# A nanobody interface on a DUF465 domain protein

The binder covers a helical face of a DUF465 domain-containing protein from *Bergeyella porcorum*. Two helical stretches and the turn between them present methionine, leucine, isoleucine and phenylalanine side chains, bordered by glutamines and acidic residues. The binder is a 123-residue nanobody (VHH) that meets this face with all three CDR loops and part of its framework.

Target sequence: MCDINTKFRLHQDKINTLRAHYPRFERIYTEYEMMEQQFSLLENSDETLALPDDFINAIALQISYLEDEIEDWLLEERD

Starting nanobody: QVQLQESGGGLVQAGSSLRLACAATGSISSFSFLGWYRQAPGKQRGMVAIITSTGSTIYADSVKGRFTISRDNAKNTVYLQMNSLKPEDTATYYCHAAEIPEFLGRPYIYQYWGQGTQVTVSS

All structures and binding effects here are computed, not measured. Numbering is sequential along each chain and follows no antibody scheme. Every change is in the nanobody, and each variant is built from and compared with the reference, the best design up to that point.

## Contacts across the CDR loops

S53→A alters a CDR2 serine that only grazes target M34. Predicted affinity is similar, and the reference stays. Alanine makes no lasting contact, so the hydroxyl probably contributes little.

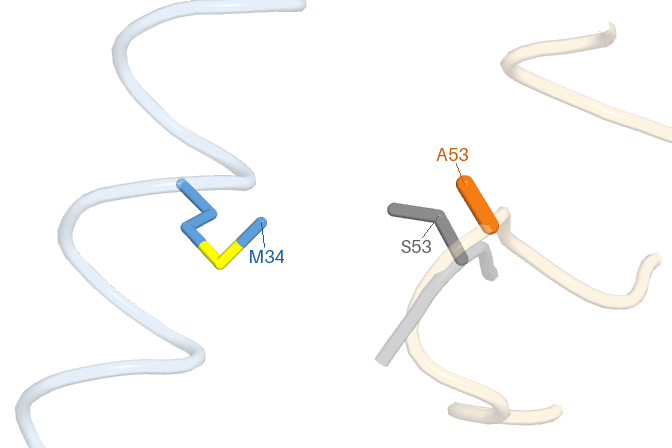
S53→A beside target M34, with the old side chain gray, the new one orange and target residues blue. In every panel, a dashed line is a polar contact in that particular model; the discussion ignores those that don't recur across predictions.

I109→M replaces a CDR3 isoleucine that rests against target L42, S45, E47, T48 and L51 and hydrogen-bonds to E47 through its backbone. With this change, the nanobody is expected to bind more loosely, and it is dropped. The model cannot place this variant reliably. A long, flexible side chain may fit the site less well than a branched one.

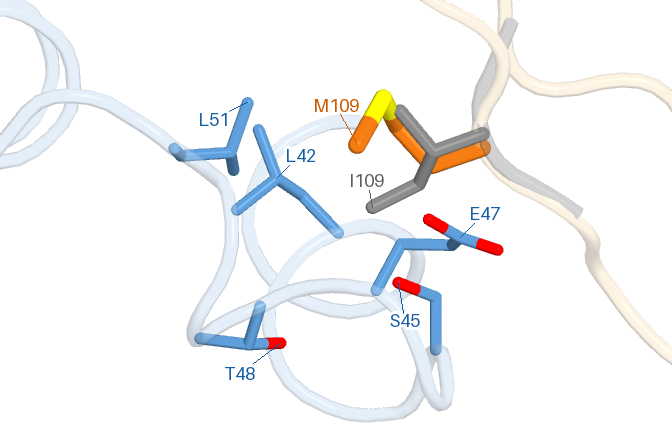
I109→M with target L42, S45, E47, T48 and L51.

S32→V removes a CDR1 hydroxyl from a residue that touches and hydrogen-bonds to target Q38. The predicted effect is unfavorable, so serine stays. The binding geometry is uncertain, but valine's side chain cannot make that bond, a plausible cost.

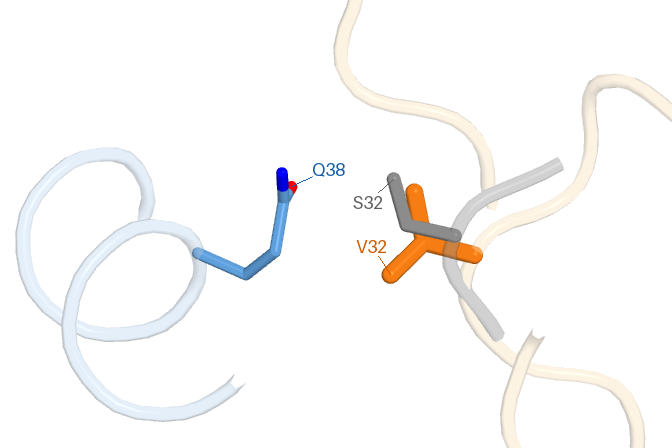
S32→V beside target Q38.

I109→R returns to the isoleucine lying between target L42 and L51, near E47. The result is a looser predicted binder and is set aside. No dependable arrangement emerges. Although arginine could pair with a glutamate, its length and charge probably suit the leucines poorly.

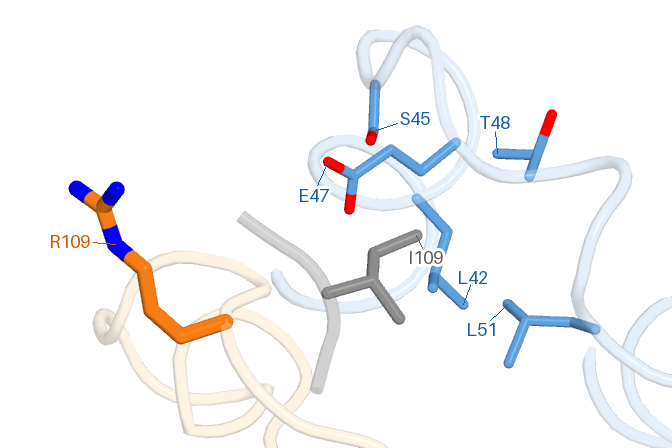
I109→R, overlaid on the reference pose, with target L42, S45, E47, T48 and L51.

F33→L, P107→V, Y108→D and Q111→L come together. In CDR1, F33 contacts target Q38, F55 and I59. In CDR3, P107 meets target L41, Y108 brushes E47, and Q111 lies against L51 while hydrogen-bonding to the A50 backbone. The variant is by far the weaker predicted binder and is discarded. Its placement is unresolved. Losing an aromatic ring, losing a hydrogen bond or adding an acid near E47 could each contribute.

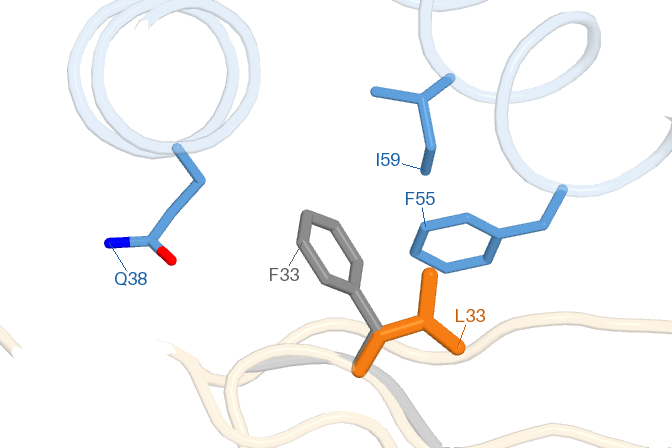
F33→L, overlaid on the reference pose, with target Q38, F55 and I59.

A98→Y enlarges a CDR3 alanine that has no persistent target contact. This is a predicted setback, and the reference stands. The complex is poorly defined, and the ring may simply need more room than the position offers.

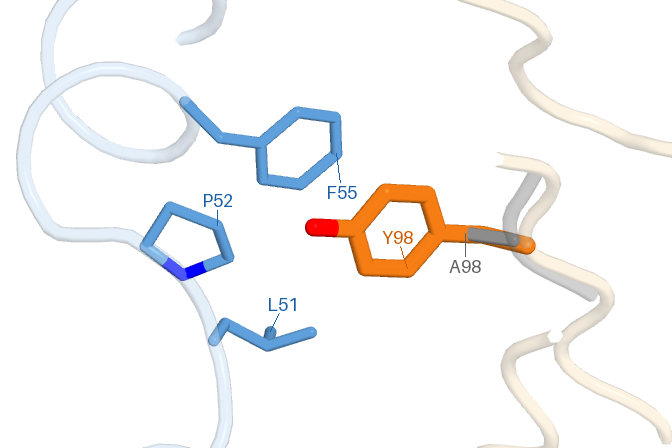
A98→Y near target L51, P52 and F55.

The next variant combines T54→S, T57→I, I58→L and I109→F. In CDR2, T54 touches target M34, T57 skims Q62, and I58 contacts A58 and Q62, while I109 occupies its site by target L42 and L51. Predicted affinity is much lower, and nothing is kept. The model finds no trustworthy fit. A bulky residue at 109 is a suspect, but its effect cannot be separated from the others.

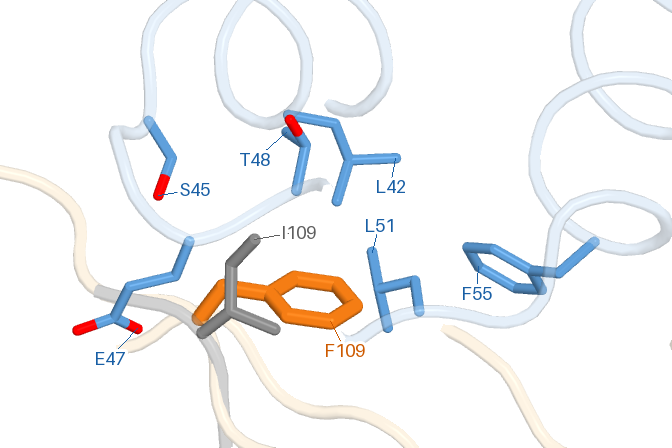
I109→F, overlaid on the reference pose, with target L42, S45, E47, T48, L51 and F55.

## The base of CDR3 and the central patch

Q111→N shortens the amide side chain at the position that meets target L51 and the A50 backbone. The nanobody is now expected to bind more tightly, and this becomes the reference. Asparagine keeps both interactions. Elsewhere, nanobody A98 reaches target F55, I100 gains a backbone hydrogen bond to target Q38, and I109 loses its bond to target E47. A small reseating of CDR3 may explain the gain.

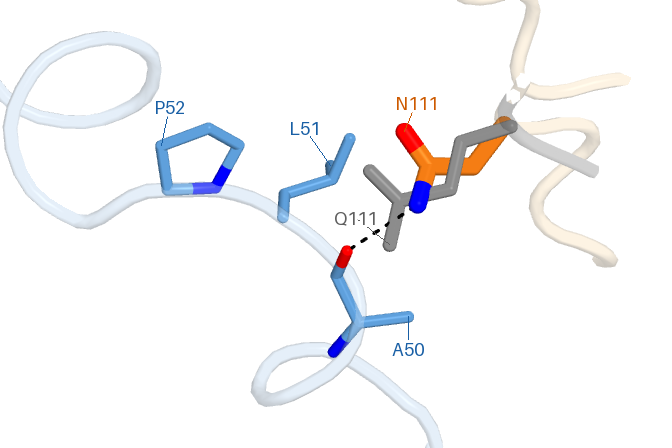
Q111→N with target A50, L51 and P52.

F33→V, I50→V, A98→Q and R106→H are combined next. F33 lies against target M35, Q38, F55 and I59, and I50 of CDR2 lightly meets F55, A58 and I59. A98 touches target F55, and R106 of CDR3 forms a salt bridge with target D46. The computed effect is strongly unfavorable, so the reference holds. No reliable complex results. The set strips nonpolar bulk from around target F55 and probably weakens the salt bridge, though no single change can be blamed.

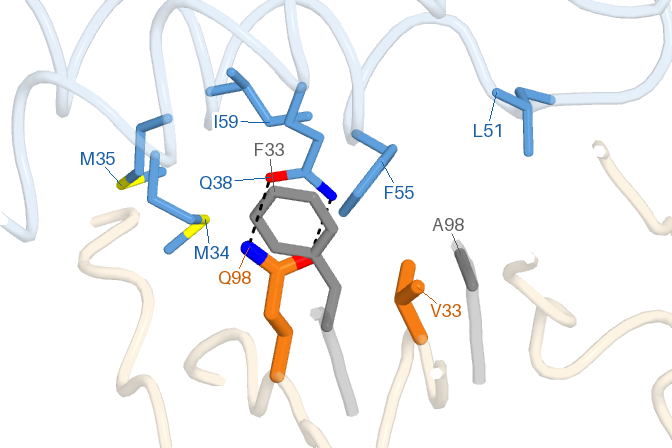
F33→V and A98→Q with target M34, M35, Q38, L51, F55 and I59.

## CDR2 beside target E31

T54→I replaces the threonine resting on target M34. The result is a much looser predicted binder and is not retained. Isoleucine contacts both E31 and M34 of the target, while nanobody I100 loses its backbone bond to target Q38. The larger side chain may displace the binder, although the contacts do not fully explain so large a drop.

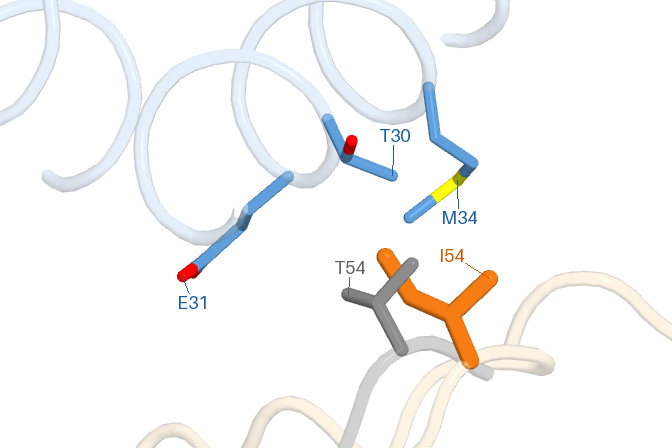
T54→I with target T30, E31 and M34.

S56→G removes a side chain from a residue that touches and hydrogen-bonds to target E31. This variant is the stronger predicted binder and becomes the reference. Glycine bonds to E31 through its backbone, and nanobody I58 gains contact with target A58. The missing side chain probably lets the loop settle closer.

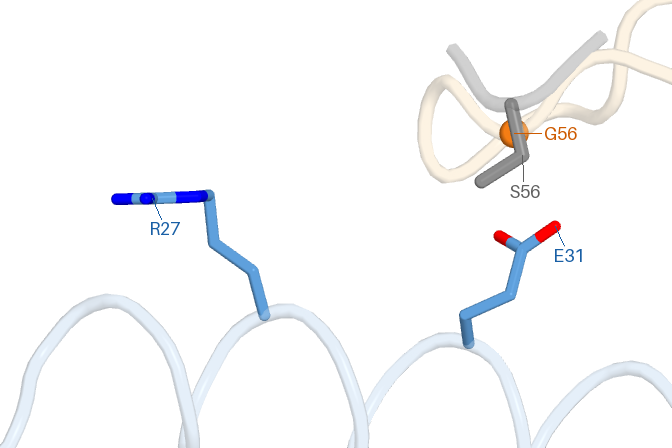
S56→G with target R27 and E31.

G56→L puts a large side chain on that glycine, whose backbone bonds to target E31. This is a major predicted setback, and glycine stays. Leucine touches target E31, M35 and Q62, but the hydrogen bond goes. Nanobody T54, I58 and I100 also lose contact with target E31, A58 and Q38, respectively, suggesting that leucine props the interface open.

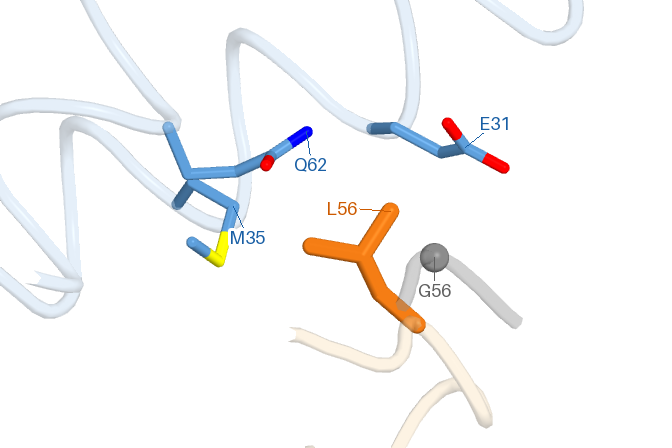
G56→L with target E31, M35 and Q62.

## CDR3 along the target's turn

S53→K, A98→V, I109→V and N111→Q arrive together. S53 grazes target M34, A98 touches F55, I109 meets S45, E47 and L51, and N111 contacts L51 and bonds to the A50 backbone. Predicted affinity is higher, and all four changes enter the reference.

K53 now leans on target M34, V98 remains against F55, V109 contacts L42 and L51, and the restored Q111 keeps the amide's interactions. Nanobody T52 gains target M35, and R106 pairs with target E47. Lost are the contacts of nanobody F33 with target M35 and T54 with target E31, along with I100's backbone bond to target Q38. Snugger nonpolar packing is a plausible cause, but the credit belongs to the set.

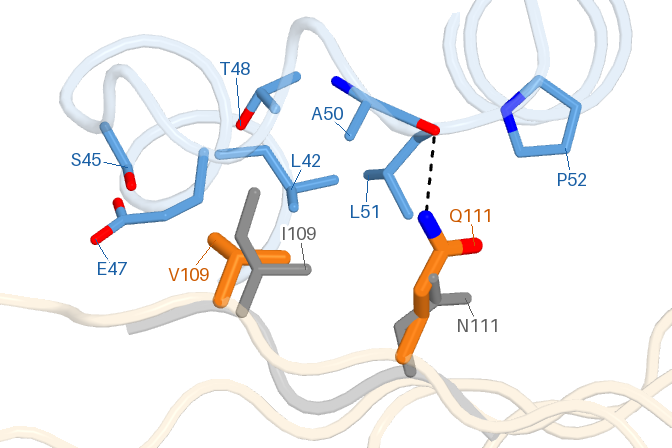
I109→V and N111→Q with target L42, S45, E47, T48, A50, L51 and P52.

Y108→R replaces a tyrosine that only brushes target S45 and E47. The nanobody is expected to bind about as before, so tyrosine remains. Arginine forms a salt bridge with E47, which may add little because nanobody R106 already pairs with that glutamate.

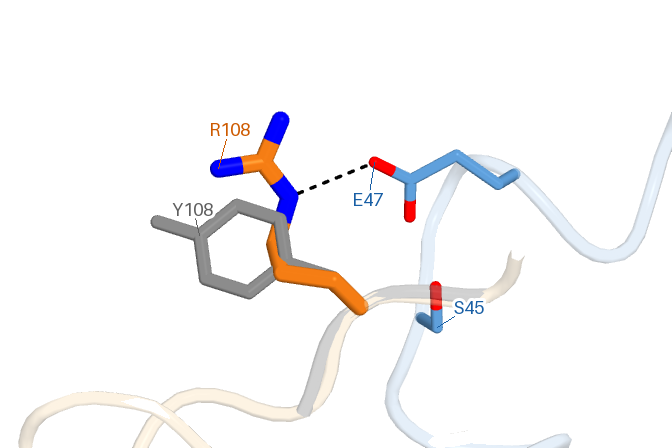
Y108→R with target S45 and E47.

G55→R, R106→K, Y108→W and V109→E form the next variant. G55 of CDR2 skims target E31, R106 pairs with E47, Y108 brushes S45 and E47, and V109 contacts L42 and L51. The predicted effect is strongly unfavorable, and the set is dropped. R55 still only skims E31, and none of the altered CDR3 residues holds a target contact. Nanobody K53, G56 and P107 also lose their interactions with target M34, E31 and L41, respectively. An acid facing the leucines is a likely contributor, though it is not tested alone.

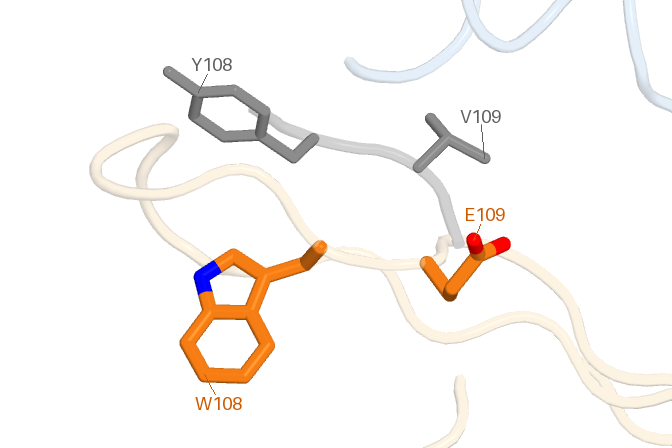
V109→E and Y108→W, with the reference binder overlaid on the new pose and no target residue near enough to draw.

I100→D puts a charge in place of the CDR3 isoleucine covering target Q38, L41 and L42. The result is a far looser predicted binder, so isoleucine stays. Aspartate hydrogen-bonds to Q38 but gives up the leucines. Nanobody P101 moves onto both, and F33 onto L42, while Y37, G56 and R106 lose their interactions with target P52, E31 and E47, respectively. A hydrogen bond apparently cannot repay the lost hydrophobic packing.

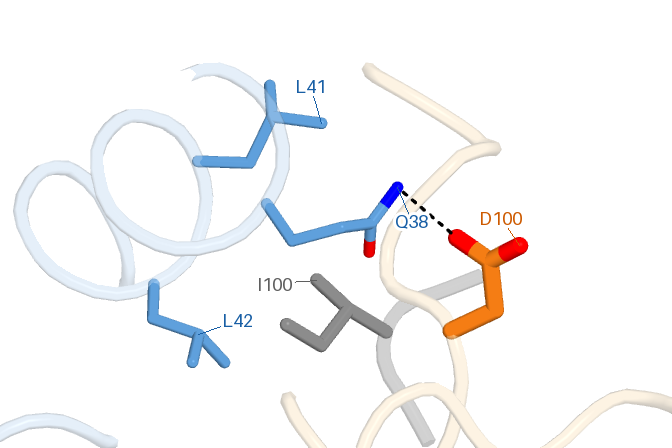
I100→D with target Q38, L41 and L42.

## CDR1 and CDR2 against the helices

T54→V swaps hydroxyl for methyl on a threonine that now hydrogen-bonds to target E31 and touches M34. The variant is predicted to be about equally strong, and threonine is kept. Valine holds M34, but the bonds from nanobody positions 52, 54 and 56 to target E31 disappear. The contacts do not explain why this costs so little. Given the isoleucine result on an earlier reference, size may matter more here than polarity.

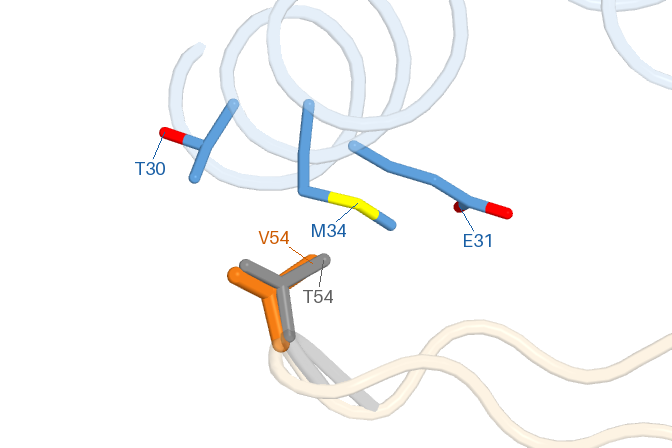
T54→V with target T30, E31 and M34.

S32→G, F33→R, I50→L and G56→D are made together. S32 bonds to target Q38, F33 contacts Q38, F55 and I59, I50 meets F55 and I59, and the G56 backbone bonds to E31. This is a large predicted setback, and the reference is unchanged. The binder's position cannot be established. Charge on the hydrophobic patch and an acid beside target E31 are both plausible causes.

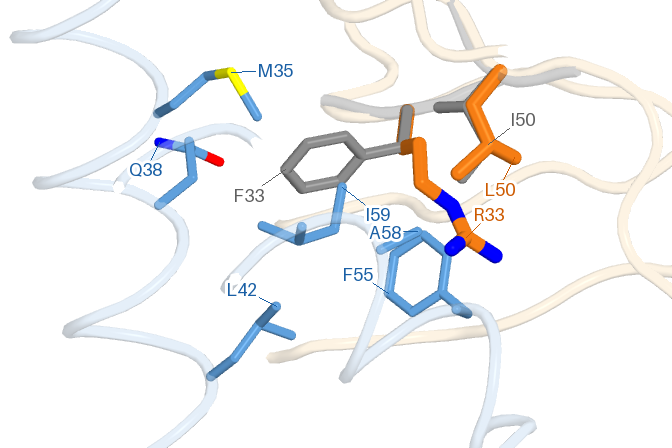
F33→R and I50→L, overlaid on the reference pose, with target M35, Q38, L42, F55, A58 and I59.

## The complex

The best design carries S53→K, S56→G, A98→V and I109→V, with position 111 back at glutamine. Its predicted binding is far better than that of the starting nanobody, and its interface is modelled with confidence.

Final nanobody: QVQLQESGGGLVQAGSSLRLACAATGSISSFSFLGWYRQAPGKQRGMVAIITKTGGTIYADSVKGRFTISRDNAKNTVYLQMNSLKPEDTATYYCHAVEIPEFLGRPYVYQYWGQGTQVTVSS

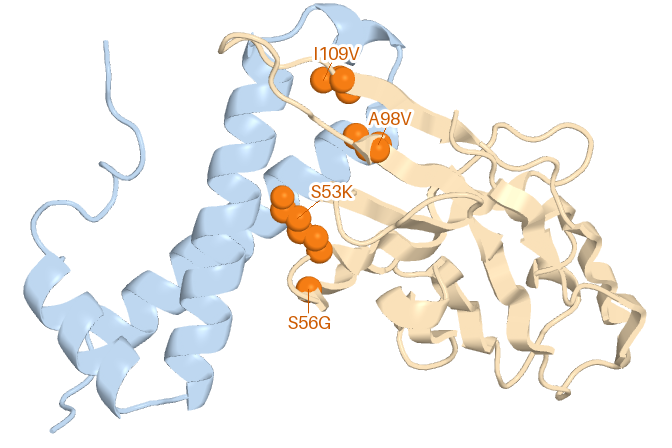
The whole final complex, with the target pale blue, the nanobody pale orange and side chains that differ from the start as orange spheres.

## What this target wants

The predictions favor close-fitting nonpolar side chains over two patches. Target F55 and I59 are covered by nanobody F33 and I50, with V98 also on F55, although F33 and I50 are only ever changed in combinations. Target L41, L42 and L51 favor branched aliphatic residues: isoleucine at nanobody position 100, and valine or isoleucine at 109. Nanobody Y37, H96 and W113 surround target P52, and M47 meets target D54, all untested.

Around these patches, the predictions favor serine at nanobody position 32 for target Q38 and an amide at 111 for the target A50 backbone. Beside target E31 and M34, they favor glycine at 56 and a residue of threonine's size at 54. Nanobody R106 supplies a salt bridge to target E47, and a second arginine at 108 brings no clear gain.

The changes to avoid, by these predictions, are charge at nanobody positions 100 and 109, long side chains at 109, tyrosine at 98, valine at 32 and extra bulk at 54 or 56. On this surface, a new contact appears to be worth little if it unseats the rest of the binder.